The binder covered a surface of an ABM domain-containing protein from Listeria grayi where helices lie beside β-strands. The helices presented a mixture of charged, polar and aliphatic side chains, while the strands added aromatic and other hydrophobic groups.

Target sequence: MDAVFGLLTNFHTKPEDQEKLAEILLRAAEALEDYQTCLQYQVILNANDREVVSVLEVWTDKGHHEASLENPATVEAINEARSLILSVERQKEFDFIGGKGI

The binder was a nanobody (VHH) of 122 residues, which reached this surface mainly through its three complementarity-determining regions, CDR1, CDR2 and CDR3.

Starting sequence: QVQLVESGGGLVQAGASLRLSCAASGSLSTVRILIIGWYRQAPGKQRELVAAIVPGLDKLNYADSVKGRFTISRDRAKNMVYLQMNSLKPEDTAVYYCNFFYARGSLLSFSWGQGTQVTVSS

Predicted structure:
């Protein structure tokens, strides 16, 4: 199977916390710089919805993503972000089968 | 699914102590607990973090307003989380909630308890 693991996460915040949460998530992305198994970690703002910050992740496989949740830098980012996150709803897993930029 | 039930709230006078308990149950063996927390919500205010355990960092966090007075702890064998609240002040009056932030595989979830009322009279 040549498909790779994709994950979309939507974090709900207060409107005034959107930028702060995005900044924390961007630092989490920097902490993944040396992870060869993380192919993409993209932080997304919706111009029409100030209460959401989304993350699109692409990993070589689901097991590597699961293991990354034990990485201290990742856990620290989650800990820092925790007070800003109101809910995590309807995460979606995908088979990422190709495209430009991977 | 992780289920949480808080207990131990009540009405006390300023300066008193209370110990809150949070009993966790359900599919605990199939999830990775990322953060355990106590939150509180006073009337007309937003819910705020009071204390947290971050198992992956072997770290405890406290809000400045409770530091030195409150202690969070966990008994993993009994699936219990506690909040020892000493030197209570009227400002600590709130509904207190236990929360687990956890992963099942790659998917993140929160579980909240129903809350327990703490009222501190002057």

Residues are numbered sequentially along each chain, not by an antibody scheme. Every structure and outcome here was computed, and no binding was measured. Each trial was built on the best design so far, called the current lead, and was compared with it.

## Trial 1: L107D

L107D, in CDR3, underperformed the starting design in silico. The leucine had rested against target Q91 and E93, whereas aspartate only grazed Q91. Binder L108 also lost its contact with target F11, although it gained one with L69. The mutation removed nonpolar surface and put a negative charge near a glutamate, either of which could explain the result. The starting design remained the current lead.

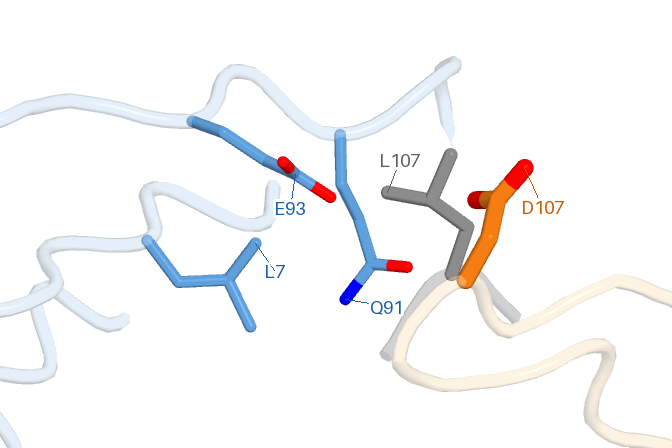
L107D is shown with target L7, Q91 and E93, with the old side chain in gray, the new one in orange and target residues in blue. Dashes in these pictures mark polar contacts in a single prediction; some don't hold up in repeat predictions, and the text doesn't count them.

## Trial 2: I35S

The calculation favored I35S, in CDR1. Isoleucine had lain against target I78, N79 and R82, while the smaller serine touched only R82 and formed a hydrogen bond with it. Binder L34 now met target I78, and in the framework Y39 bonded to the backbone of target R82 and L49 reached target S83. Some contacts disappeared, including the salt bridge from binder K59 to target E76.

A small hydroxyl-bearing residue probably suited the arginine better and let its neighbors settle against the helix. I35S was carried forward.

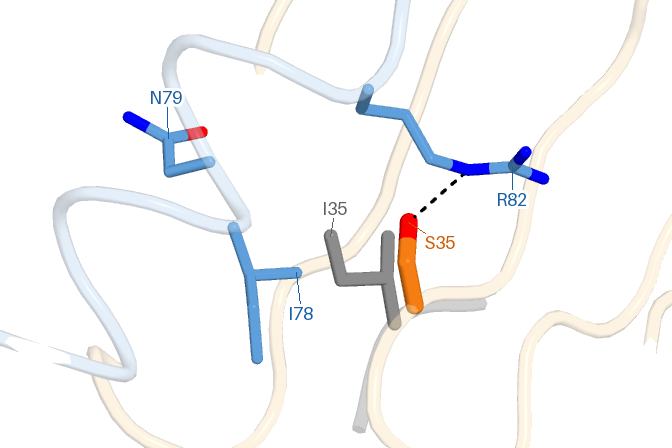
I35S is shown with target I78, N79 and R82.

## Trial 3: L34V

L34V, at the adjacent CDR1 position, was strongly disfavored by the calculation. Leucine had contacted target I78, but the shorter valine met V75 instead. Binder S35 no longer lay against target R82, and binder Y39 lost its bond to that residue's backbone. New CDR2 contacts, including the restored salt bridge to target E76, did not compensate. Leucine's reach and shape may have helped to seat the binder on this helix, and it was retained.

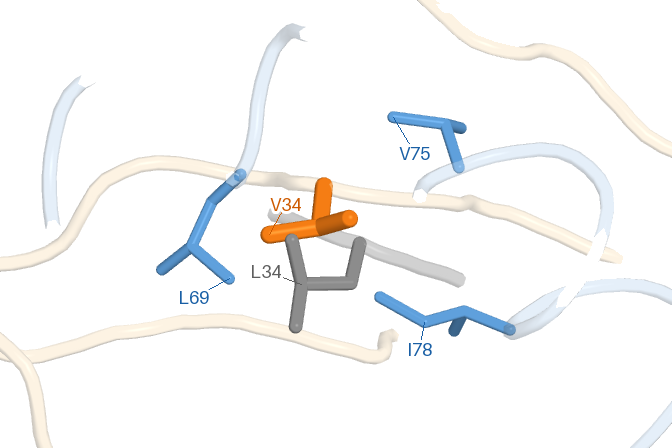
L34V is shown with target L69, V75 and I78.

## Trial 4: G105N

G105N, in CDR3, underperformed in silico. Glycine had made only glancing contact with target E66 and L69. Asparagine lay against E66, and binder F101 gained a contact with target V88, so the contacts did not explain the decline. Glycine may have allowed a loop conformation less accessible to other residues. The mutation was dropped.

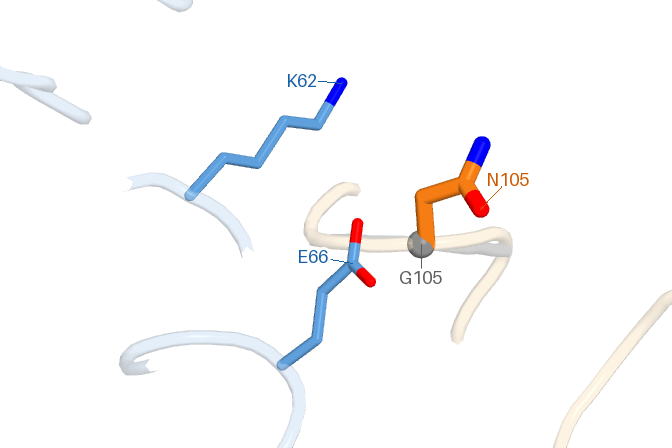
G105N is shown with target K62 and E66.

## Trial 5: N99T

N99T, near the start of CDR3, performed about as well as the current lead in silico. Asparagine had formed a hydrogen bond with target R82, whereas threonine made no consistent contact with the target. Elsewhere, binder N61 bonded to target N79, and binder F101 replaced F110 against target V88. The lost bond appeared dispensable, or was offset by these changes. The current lead kept N99.

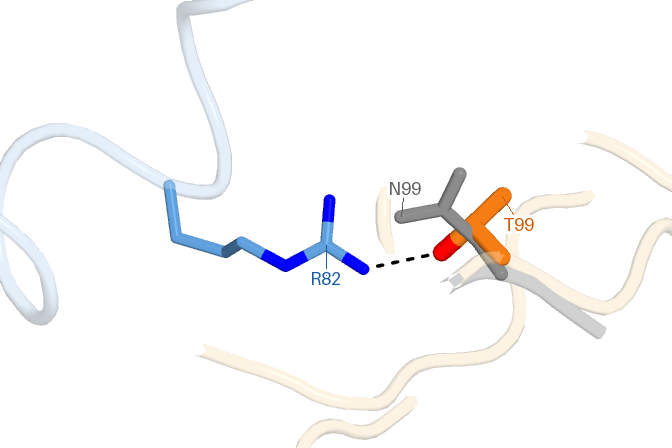
N99T is shown with target R82.

## Trial 6: S106L

The calculation strongly disfavored S106L, in CDR3. Serine had nestled against target F5, K62 and H65, forming a hydrogen bond with H65 and another, through its backbone, with Q91. With leucine, the binder could not be placed reliably on the target, so no new contacts could be assigned. A bulky side chain without a hydroxyl probably did not fit this partly polar site. Serine stayed.

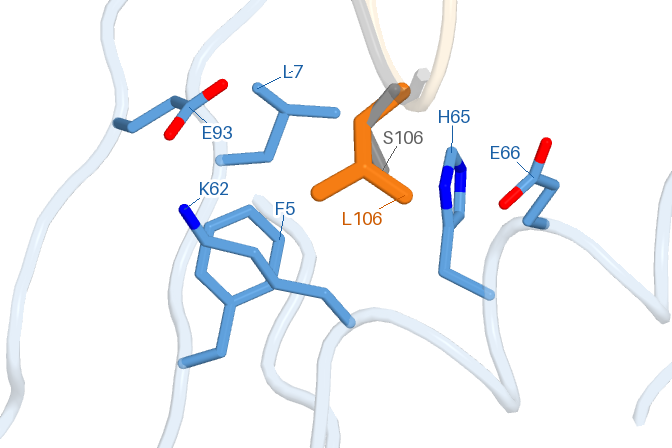
S106L is shown with target F5, L7, K62, H65, E66 and E93.

## Trial 7: V54G/S106N

V54G/S106N, pairing mutations in CDR2 and CDR3, underperformed the current lead in silico. Glycine gave up the contact that valine had made with target N79. Asparagine kept serine's bond to target H65 and added one to the backbone of E66, but lost the backbone bond to Q91. CDR1 also rearranged: binder R32 formed a salt bridge with target E66, while binder L34 left target I78.

Preserving the H65 bond was therefore not enough in this combination, although the cost could not be assigned to either mutation. Neither was kept.

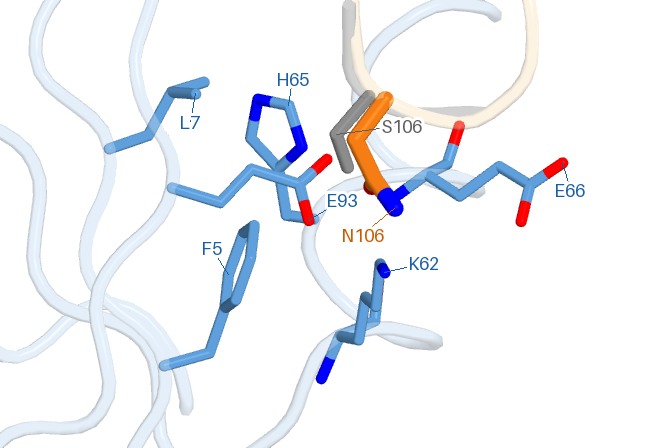
S106N is shown with target F5, L7, K62, H65, E66 and E93.

## Trial 8: L57Y/L108W

L57Y/L108W, which put aromatic residues into CDR2 and CDR3, was disfavored by the calculation. L57 had contacted target V75, E76 and N79, whereas tyrosine met E70 and P72. Tryptophan preserved the contacts of L108 with target F11, V88 and Q91 and extended to T9 and L69.

The binder as a whole moved, however, separating its L34 from target I78 and breaking the bond between its S35 and target R82. One or both rings may have been accommodated at the expense of the CDR1 fit. Both leucines were retained.

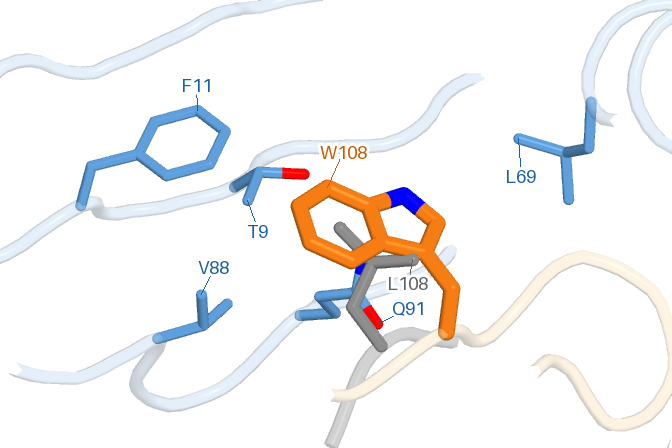
L108W is shown with target T9, F11, L69, V88 and Q91.

## Trial 9: L108E

L108E, in CDR3, underperformed by a wide margin in silico. Leucine had covered target F11 and V88 and touched Q91, to which its backbone was hydrogen-bonded. The glutamate variant yielded no dependable binding geometry. Burying a carboxylate against a hydrophobic patch would mean stripping away its water with little in return, a likely reason for the result. The current lead was unchanged.

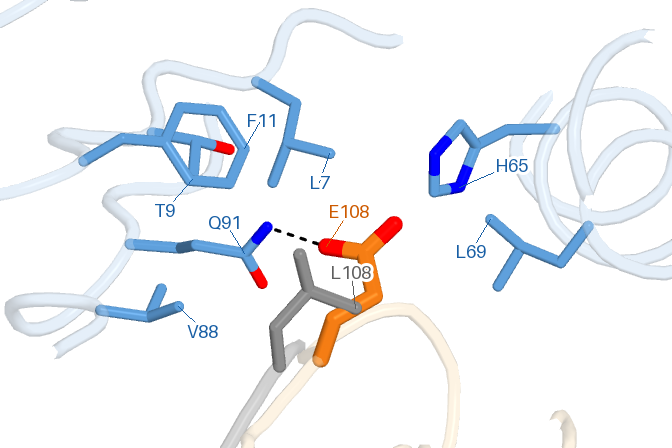
L108E is shown with target L7, T9, F11, H65, L69, V88 and Q91.

## Trial 10: F110M

F110M, in CDR3, outperformed the current lead in silico. Phenylalanine had contacted target I85 and V88. Methionine kept I85 and reached S87, while binder F101 took over the contact with V88. A flexible, nonpolar side chain may have followed this stretch of the target more easily than a rigid ring. The new lead carried I35S/F110M.

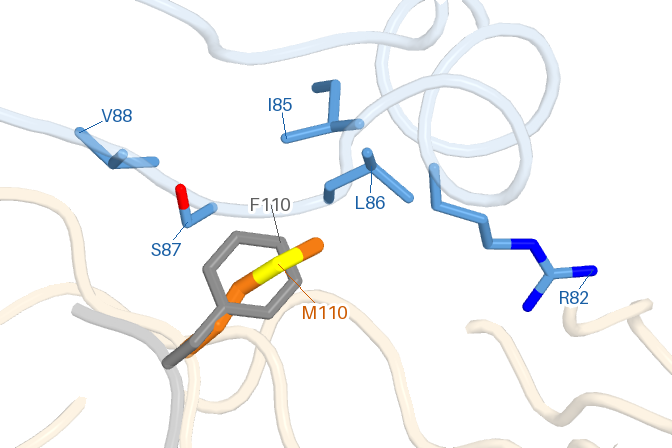
F110M is shown with target R82, I85, L86, S87 and V88.

## Trial 11: S106V

S106V, in CDR3, was disfavored by the calculation. Valine kept serine's contacts with target F5, K62 and H65 and added L7, E66 and E93, but the hydrogen bonds to H65 and Q91 were gone. Broader contact apparently did not repay the cost of a branched, nonpolar group among polar neighbors. The mutation was not adopted.

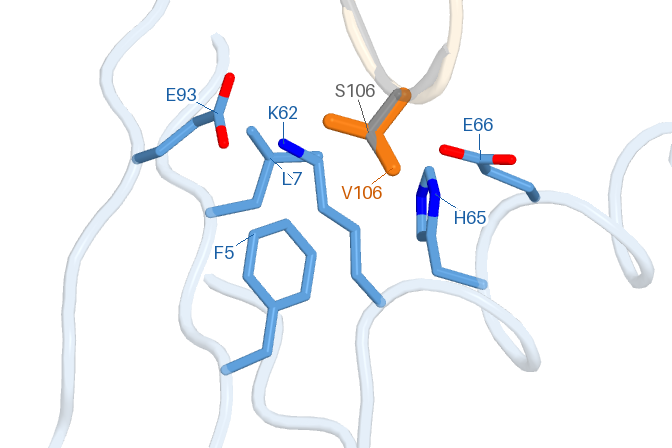
S106V is shown with target F5, L7, K62, H65, E66 and E93.

## Trial 12: V31I/V54T

The calculation favored V31I/V54T, in CDR1 and CDR2. Neither valine nor isoleucine at position 31 made lasting contact with the target. At position 54, valine had simply rested on target N79, while the similarly shaped threonine formed hydrogen bonds with N79 and R82. Binder A52 and N61 also engaged target R82, and framework W112 bonded to the backbone of target L86, although binder F101 left target V88.

The added hydroxyl offered the more direct explanation, but an indirect contribution from I31 could not be excluded. Both mutations joined the current lead.

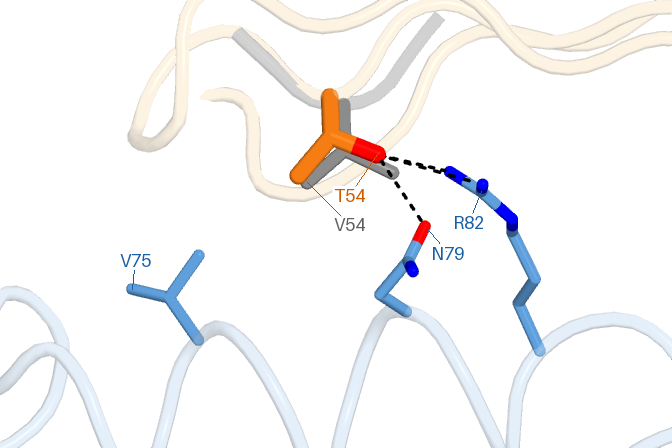
V54T is shown with target V75, N79 and R82.

## Trial 13: R32H/L34I

R32H/L34I, both in CDR1, underperformed in silico. Histidine still touched target E70 but lacked arginine's salt bridge, as expected of a shorter and mostly uncharged side chain. Isoleucine maintained leucine's contact with target I78. Binder K59 gained a salt bridge with target E76, while binder L108 lost target V88. The missing charge pair at E70 was a plausible cause, but so was the altered branching at position 34. Both mutations were discarded.

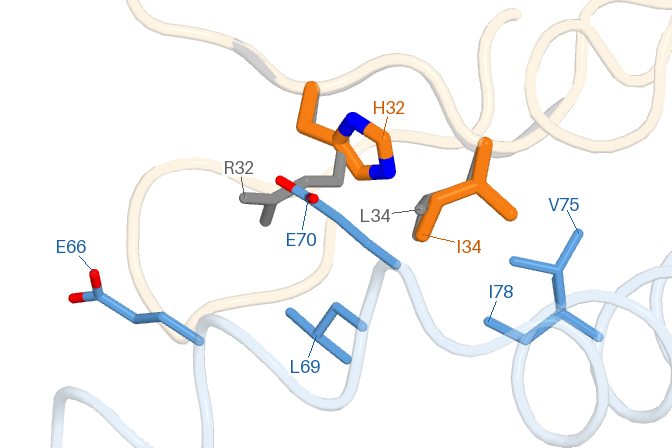
R32H/L34I is shown with target E66, L69, E70, V75 and I78.

## Trial 14: S106T

The calculation disfavored S106T, in CDR3. Threonine retained the contacts with target F5, K62 and H65 and added E66, but its hydrogen bond went to E93 instead of H65. A hydroxyl alone was thus insufficient, and the extra methyl group may have forced a different orientation. Taken with the leucine, asparagine and valine variants, this suggested that serine's small size mattered along with its polarity. S106 was kept.

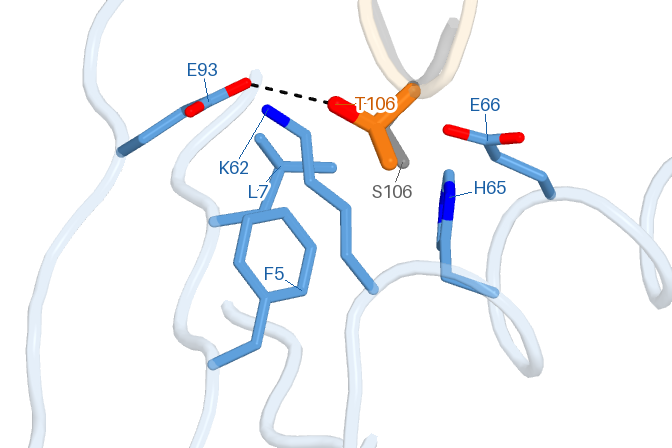
S106T is shown with target F5, L7, K62, H65, E66 and E93.

## Trial 15: L108F

L108F, in CDR3, underperformed the current lead in silico. Phenylalanine preserved leucine's contacts with target F11 and V88 and the backbone bond to Q91, while adding contact with L69 and Q91. No lost interaction accounted for the result. Together with the tryptophan variant, it hinted that this patch suited leucine's shape better than a larger, flat ring. Leucine remained.

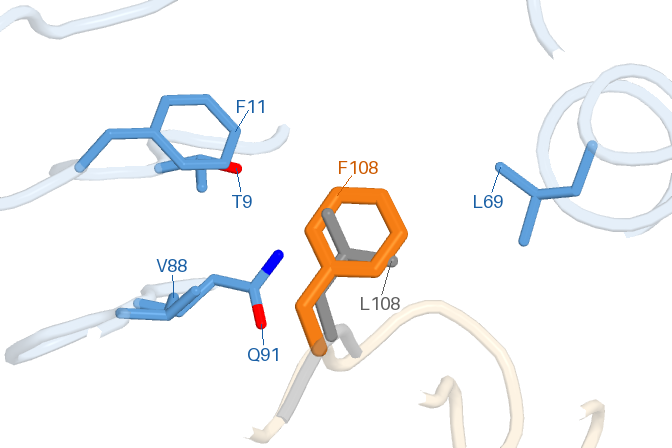
L108F is shown with target T9, F11, L69, V88 and Q91.

## Trial 16: T54V/M110D

T54V/M110D, in CDR2 and CDR3, was heavily disfavored by the calculation. Returning to valine replaced the hydrogen bonds to target N79 and R82 with simple contact at N79. Aspartate lost methionine's contact with target I85 and only skimmed L86, S87 and V88. Framework Q46 also lost its bonds to target K14 and E16.

The pair removed a polar group from a polar site and placed a charge at a largely nonpolar one. Both probably contributed, though their shares were unresolved, and neither was carried forward.

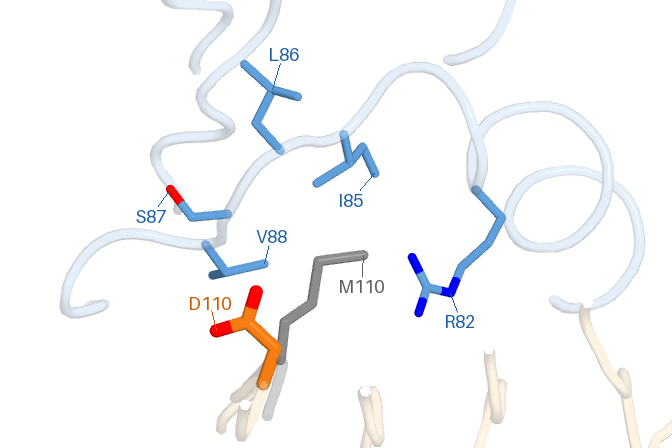
M110D is shown with target R82, I85, L86, S87 and V88.

## Trial 17: L57V/S106T

L57V/S106T, in CDR2 and CDR3, underperformed in silico. The shorter valine kept leucine's contact with target V75 but no longer reached E76. Threonine again bonded to target E93 in place of H65. Because S106T alone had been disfavored on the same lead, it could account for the decline, and the effect of L57V remained uncertain. Neither mutation was kept.

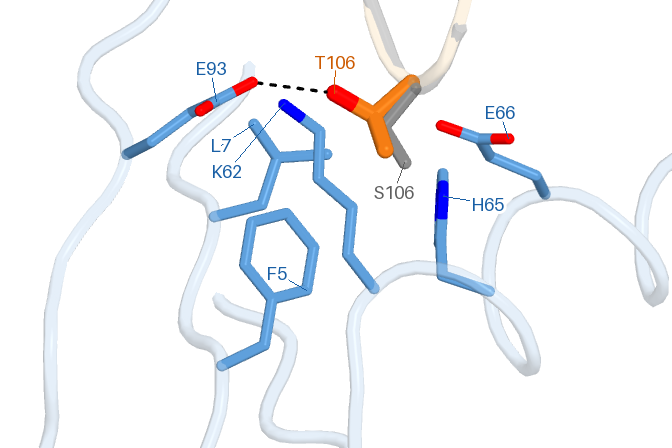
S106T is shown with target F5, L7, K62, H65, E66 and E93.

## The resulting design

The best design was the lead established in trial 12, carrying V31I/I35S/V54T/F110M. It far outperformed the starting design in silico, and its interface was predicted with confidence.

Final sequence: QVQLVESGGGLVQAGASLRLSCAASGSLSTIRILSIGWYRQAPGKQRELVAAITPGLDKLNYADSVKGRFTISRDRAKNMVYLQMNSLKPEDTAVYYCNFFYARGSLLSMSWGQGTQVTVSS

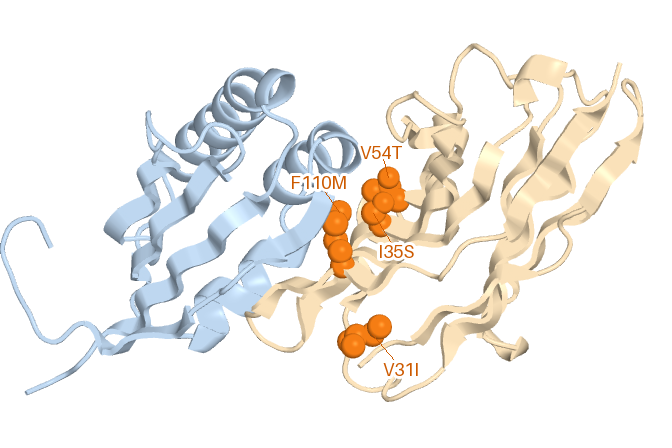
The final complex is shown with the target in pale blue, the binder in pale orange and the side chains that differ from the start as orange spheres.

## What the predictions favored for this target

Around target N79 and R82, the predictions favored small hydrogen-bonding side chains. Binder S35 and T54 filled this role, supported by N61 and Y39, although T54 was introduced only together with I31. Along the same helical face, the preferred designs kept binder L34 against target I78, L57 against V75 and E76, and a positive R32 opposite E70.

In CDR3, the predictions favored serine at position 106 beside target H65, and leucines at 107, against target Q91 and E93, and at 108, against target F11 and V88. Methionine was preferred to phenylalanine at 110, beside target I85, and glycine to asparagine at 105.

The changes to avoid were acidic residues at binder positions 107, 108 and probably 110, side chains larger than serine at 106, aromatic rings at 108 and shortening L34 to valine. Added contact often accompanied a poorer prediction, so matching the size and polarity of each site appeared to matter more than covering more of the target.